# A nanobody against a CBS domain-containing protein

The target is a CBS domain-containing protein. Its site combines exposed loop backbone, neighbouring strands and a partly hydrophobic helix face.

Target sequence: MQVREILAIKGTVLYTISPDKILAEAVAVMTDQDVGSLVCFEGGRMVGMLTFREVLKAVRTKGASWEKIGISEVMVRDPLVADPDVEVDELRRLMVDHHMRYLPVMEGNTLMGVISFHDVAKAVLEEQSFENRMLKAYIRDWPEEEQAPAGR

Starting nanobody: QVKLEESGGGSVQAGGSLRLSCAASGHTGFSAIMGWFRQVPGKEREGVARINTILLNTWYADSVRDRFTISQDNAKNTVYLQMNSLKLEDTAIYYCTLRKRLGYSAEDYYEVWGQGTQVTVSS

Co-folded model of the target and the binder:
Amino acid sequence: MQVREILAIKGTVLYTISPDKILAEAVAVMTDQDVGSLVCFEGGRMVGMLTFREVLKAVRTKGASWEKIGISEVMVRDPLVADPDVEVDELRRLMVDHHMRYLPVMEGNTLMGVISFHDVAKAVLEEQSFENRMLKAYIRDWPEEEQAPAGR
Amino acid sequence: QVKLEESGGGSVQAGGSLRLSCAASGHTGFSAIMGWFRQVPGKEREGVARINTILLNTWYADSVRDRFTISQDNAKNTVYLQMNSLKLEDTAIYYCTLRKRLGYSAEDYYEVWGQGTQVTVSS
């Protein structure tokens, strides 16, 4: 299963922000849209990513002035980006090993979407559920004296 | 493991051109920053040019801006440095690099360097 297939099911709603805006505006978008990440776009290009981690770090380190900090000052520049042909299991391992919750997906200069760890977990569980149904169908059609205990 | 294979160095007269190539094997599907550093013996390495392999944004040192162009092949595993209007001060060992962020922290990254390619500019 490839990342492209998850995006086809999830849809293409994108939450973006200009990096010349302030963190207060980013927090407003995150809370109003109930999202944990924003893609930073400037001049029609992705230039960075802002998640709740960058916001919390700013709150801790800048105190009362955090709201007026420019997004460009705290966004993750050159974030890790995947193409749509990445295998979902490879992405799952990377996201777990490096504690990544959101990853942008690009094909050429086109932002295809953002994949969350929840999206990956859901896809893996649904694929396992499908394989289990197929395995149970084979076991049901197998001679009774040869049916195995629970498999995949 | 990512491996970098460099080619395209050599000698050229001032005002001439060279094209460096750097092919990455073992790197697929994720963005990386690829590019070149250069080093004159006895001096510190300096960045020359870099490209993000998926986002395609570029950076150039001021000393090479408008003379050098970094680009990528269609398969996104090879980058090229086109070096035009070469000057004596461009003489150095050019090292291809690949750097890939592995998480949100700037300290969580993977980095590999090529063996280096000599570029010599003569008058």

All structures and binding effects here are computed, not measured. Residues are numbered sequentially along each chain, without an antibody numbering scheme.

Initially, the binder's CDR1 loop follows target residues Pro79 to Asp83, CDR2 lies beside target Met46 and Met106, and CDR3 reaches target Val76 and His98. Each step makes one or more swaps in the template, the best design so far.

## CDR2 and the loops around target Val81

Step 1. What does L55T do in CDR2?

Result: The variant is a better predicted binder and becomes the template. Leu55 touches target Met46, Val81 and Met106, while the smaller threonine keeps only Met106. Binder Asn57 gains a hydrogen bond to target Arg45 and binder Ile54 meets target Asp83, so the benefit may come from the loop resettling.

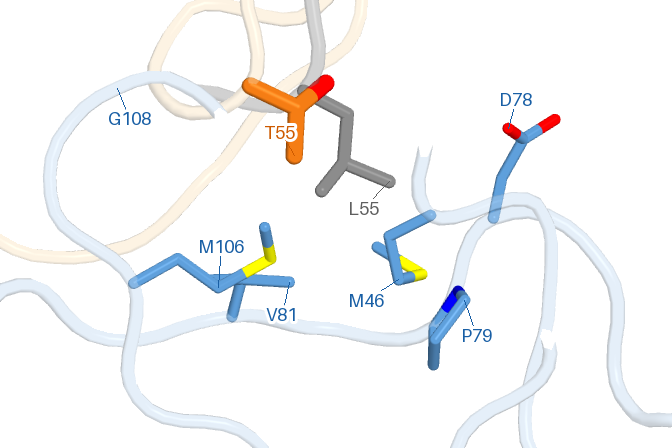
L55T near target Met46, Val81 and Met106, with the old side chain gray, the new one orange and target residues blue. Throughout, dashed lines are the polar contacts of just the one model drawn; a bond that most other predictions lack is treated as absent in the text.

Step 2. How does R101Y fare in CDR3?

Result: It gives a poorer predicted binder. Binder Arg101 rests against target Val76 and Pro79 and hydrogen-bonds to the backbone of Arg77 and Asp78. Tyrosine merely touches Asp78, and the lost bonds may matter when nothing compensates for them.

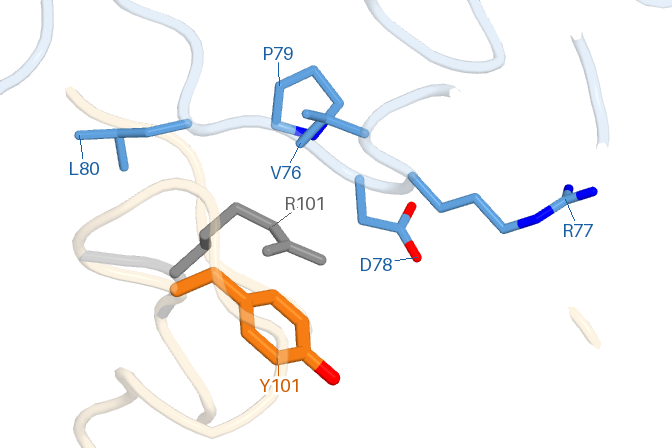
R101Y beside target Val76, Arg77, Asp78 and Pro79.

Step 3. What follows from F30M + S31P + G103S, spanning CDR1 and CDR3?

Result: This is a far poorer predicted binder, with no reliable placement on the target. In the template, Phe30 sits among target Leu80, Ala82, Val86, Leu91 and Leu94, Ser31 hydrogen-bonds to target Val81, and Gly103 grazes target His98 and Met100. Proline lacks serine's hydroxyl and backbone NH, a plausible cost, but no single swap can be blamed.

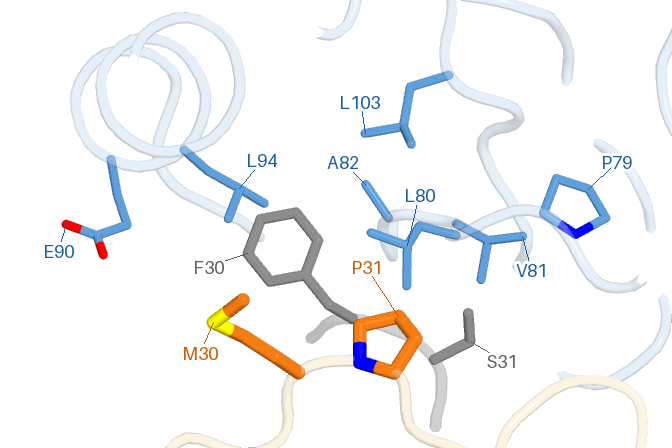
F30M and S31P with target Leu80, Val81, Ala82 and Leu94.

Step 4. What happens with I54K in CDR2?

Result: A better predicted binder emerges and is carried forward. Ile54 lies against target Val81, Ala82, Asp83 and Met106. Lysine keeps Val81, forms a salt bridge with Asp83 and bonds through its backbone to target Asn109. A long carbon stem with a positive tip probably suits this hydrophobic surface with its acidic edge.

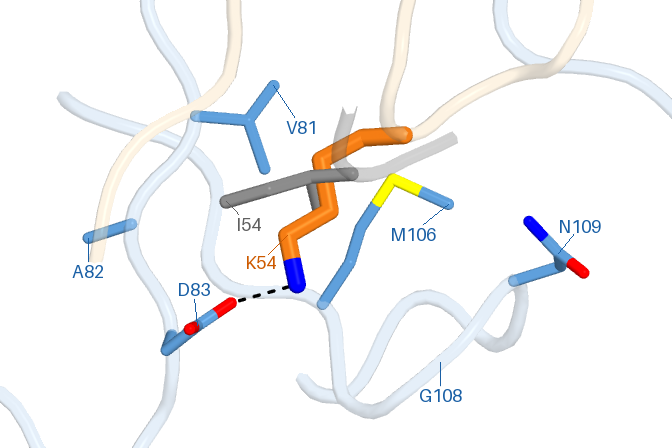
I54K among target Val81, Asp83, Met106 and Asn109.

## The target's exposed backbone and the Asn109 loop

Step 5. What is the effect of S31A in CDR1?

Result: The design is a far poorer predicted binder. Alanine preserves both the packing and the backbone pairing with target Val81, but cannot make serine's side-chain hydrogen bond to that backbone. The missing hydroxyl is the likeliest cause, though binder Lys100 also leaves target Leu80.

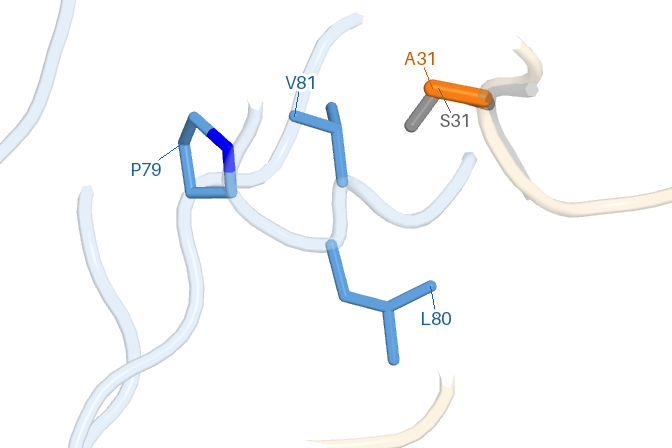
S31A next to target Pro79, Leu80 and Val81.

Step 6. How does K54Q + L56Q + D108H compare with the template?

Result: Together they make a poorer predicted binder. Gln54 bonds to the backbone of target Gly108 but gives up the Asp83 salt bridge. Gln56 loses leucine's contacts with target Arg45 and Asn109, and His108 in CDR3 loses aspartate's hydrogen bond to target His98. Any of these losses could contribute.

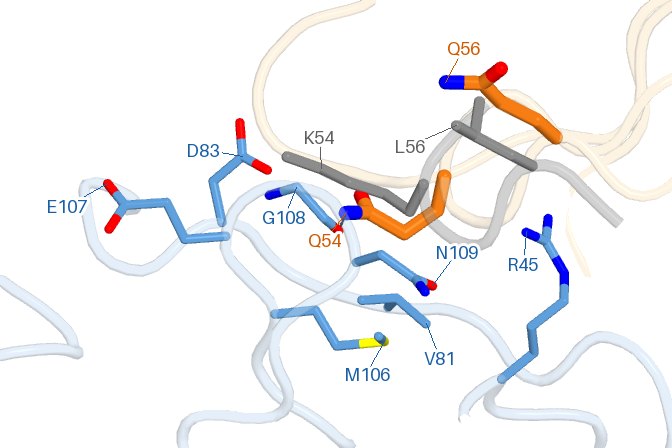
K54Q and L56Q near target Arg45, Asp83, Gly108 and Asn109.

Step 7. What does S31I do?

Result: It yields a far poorer predicted binder whose position on the target is uncertain. Isoleucine cannot supply serine's hydroxyl bond to target Val81, and its branched side chain may also crowd the paired backbones.

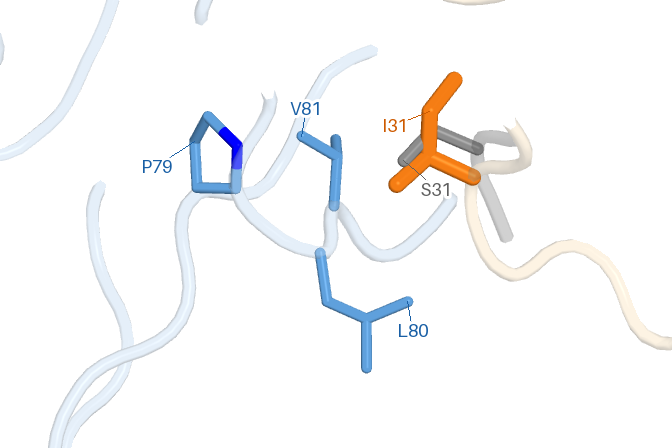
S31I beside target Pro79, Leu80 and Val81.

## From target His98 across to Met46

Step 8. What comes of L102Y in CDR3?

Result: The variant is a comparable predicted binder, so the template keeps leucine. Binder Leu102 touches target His98, and tyrosine adds Leu80 and Leu94. Meanwhile, binder Tyr104 loses its bond to the backbone of target Arg101, perhaps offsetting the extra packing.

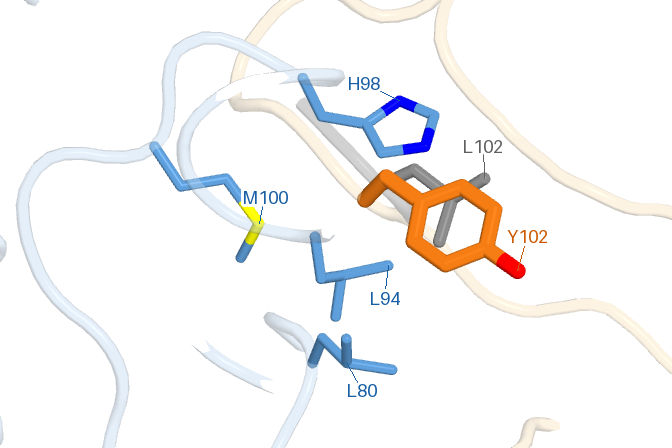
L102Y with target Leu80, Leu94, His98 and Met100.

Step 9. How does N57H fare in CDR2?

Result: It is a poorer predicted binder. Asn57 hydrogen-bonds to the backbone of target Met46, whereas histidine only brushes Arg45. Binder Leu56 also loses target Asn109, suggesting that the ring fits this edge less well than the small amide.

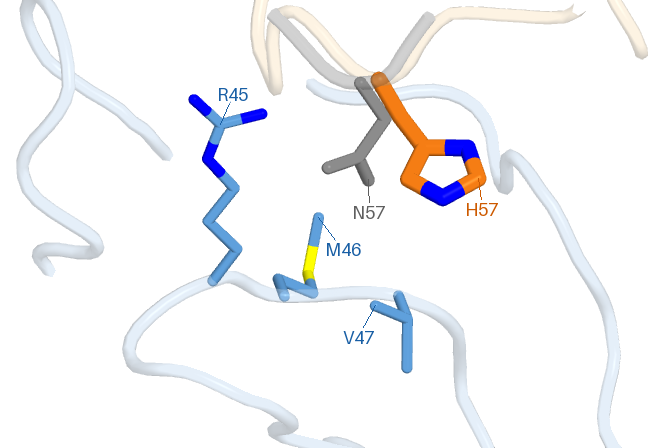
N57H near target Arg45, Met46 and Val47.

Step 10. What happens with A106W in CDR3?

Result: The swap produces a poorer predicted binder. Neither alanine nor tryptophan touches the target consistently. Binder Tyr104 loses its bond to target Arg101, but that carries no net penalty in step 8, so the contacts leave this outcome unexplained.

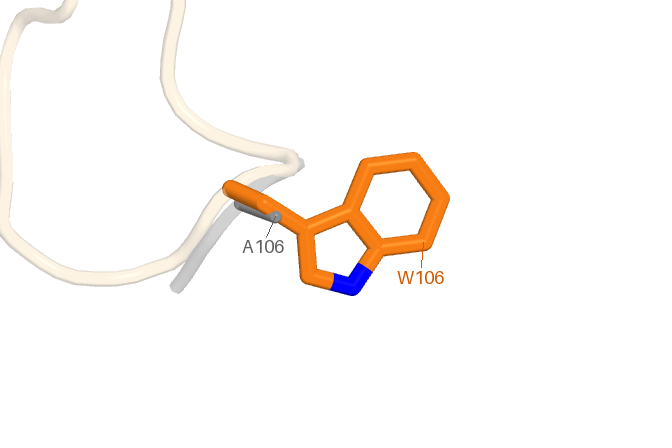
A106W, with no target residue close enough to draw.

Step 11. What about S31Y in CDR1?

Result: This is a far poorer predicted binder, lacking a dependable bound arrangement. Tyrosine has a hydroxyl, but its large ring probably holds it too far out to reproduce serine's bond to target Val81.

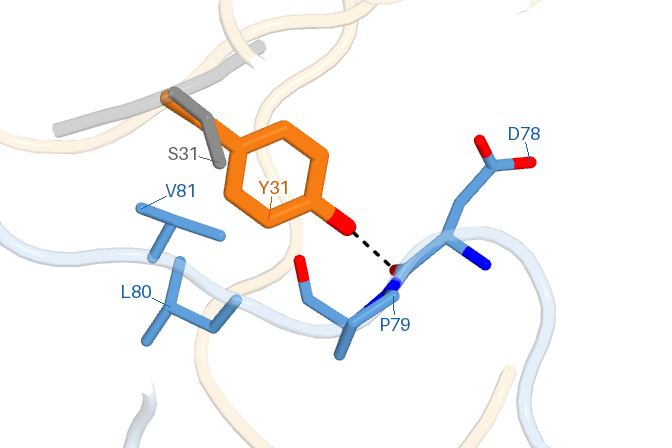
S31Y alongside target Asp78, Pro79, Leu80 and Val81.

## The target's Leu80–Leu94 patch and its surroundings

Step 12. What does F30Y + T55L + R101E do across the three CDRs?

Result: The combination is a better predicted binder and becomes the template. Tyr30 keeps most of phenylalanine's packing, loses target Leu91 and hydrogen-bonds to target Glu90. Leu55 adds target Met106 to threonine's Met46 contact. Glu101 gives up arginine's contact with target Val76 and only skims Asp78 and Leu80. Binder Asn57 also shifts its bond from target Met46 to Asp78. This step alone cannot apportion the gain.

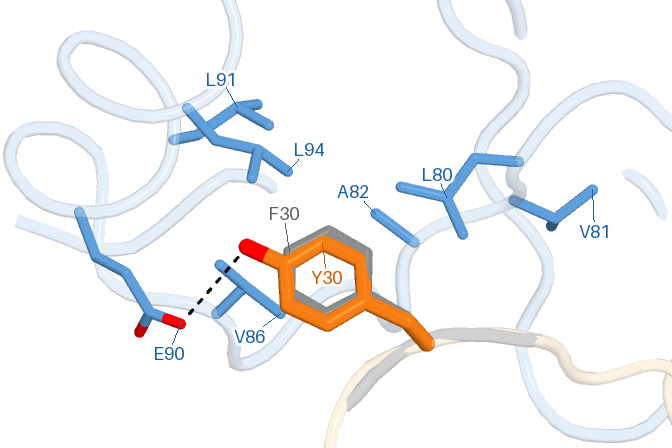
F30Y among target Leu80, Val86, Glu90 and Leu94.

Step 13. What does the reverse swap, Y30F, do alone?

Result: It gives a comparable predicted binder, and Tyr30 stays. Phenylalanine loses target Glu90 and regains Leu91. The shared ring therefore seems more important than the hydroxyl, and the gain in step 12 probably involves the other swaps.

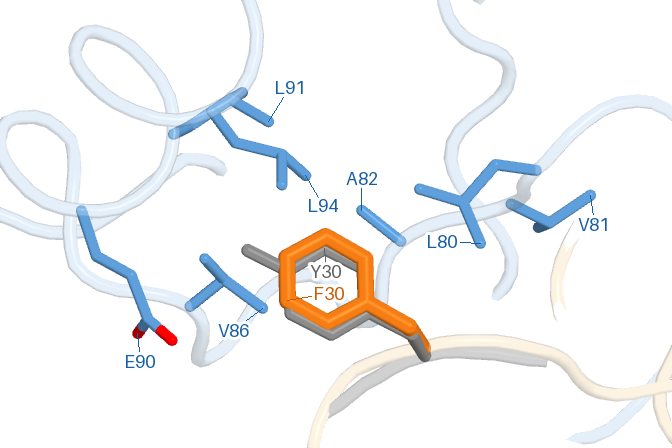
Y30F with target Leu80, Glu90, Leu91 and Leu94.

Step 14. How does G29D fare in CDR1?

Result: The design is a far poorer predicted binder and cannot be placed with confidence. Gly29 pairs its backbone with that of target Asp83. Aspartate may crowd this close approach, restrict the loop's shape or be repelled by target Asp83 and Asp85.

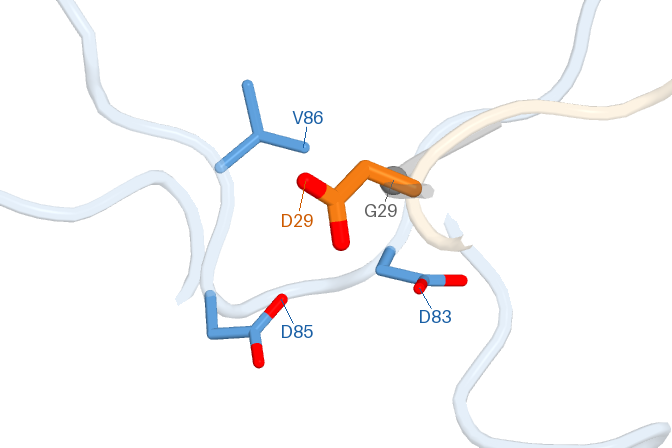
G29D laid onto the template's pose, near target Asp83, Asp85 and Val86.

Step 15. What is the effect of L102H in CDR3?

Result: A far poorer predicted binder results. In this template Leu102 touches target His98 and Met100; histidine keeps only His98, and binder Tyr104 loses target Arg53. Since tyrosine is tolerated in step 8, histidine's weaker hydrophobic character is a likelier cause than having a ring.

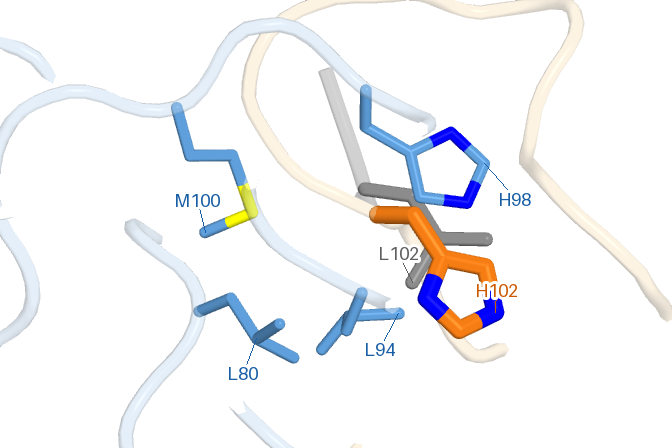
L102H beside target Leu80, Leu94, His98 and Met100.

Step 16. What follows from Y30F + L56I + L102E?

Result: This is a far poorer predicted binder, with no trustworthy pose. In the template, Tyr30 bonds to target Glu90, Leu56 touches target Asn109, and Leu102 meets target His98 and Met100. Y30F alone is neutral, and a charge at the largely hydrophobic contact of binder position 102 is a plausible cause, but L56I cannot be excluded.

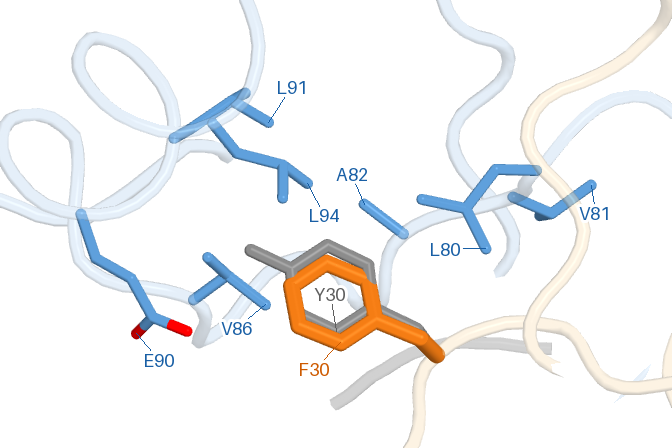
Y30F laid onto the template's pose, among target Leu80, Val86, Glu90 and Leu94.

## The whole interface

The best design comes from step 12. It is a far better predicted binder than the start and has a confidently modelled interface. It carries F30Y + I54K + R101E, with position 55 back at leucine.

Final nanobody: QVKLEESGGGSVQAGGSLRLSCAASGHTGYSAIMGWFRQVPGKEREGVARINTKLLNTWYADSVRDRFTISQDNAKNTVYLQMNSLKLEDTAIYYCTLRKELGYSAEDYYEVWGQGTQVTVSS

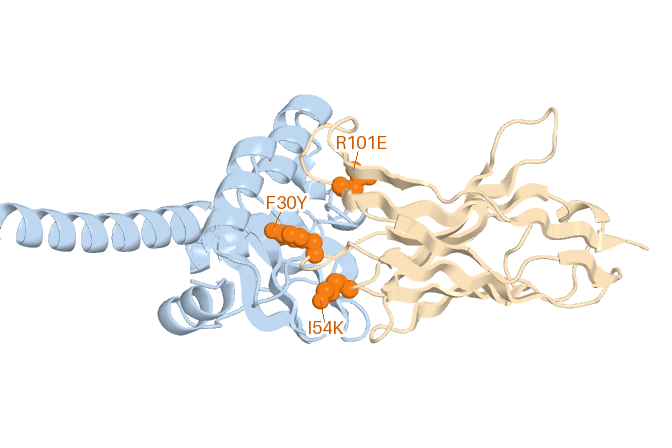
The final complex, with the target pale blue, the binder pale orange and side chains that differ from the start as orange spheres.

The predictions favor a CDR1 that pairs closely with the target backbone: Gly29 opposite target Asp83, Ser31 bonding to target Val81, and phenylalanine or tyrosine at position 30 on the hydrophobic patch. In CDR2 they favor Lys54 near target Asp83 and the small amide of Asn57, while threonine or leucine can serve at position 55, depending on context. In CDR3 they favor leucine or tyrosine at position 102. Binder Tyr104 and Asp108 also contact the region around target His98, though neither is tested alone.

In the binder, the predictions argue most strongly against replacing Ser31, putting aspartate at 29, or putting histidine, and possibly glutamate, at 102. They also disfavor histidine at 57, tyrosine at 101 and tryptophan at 106.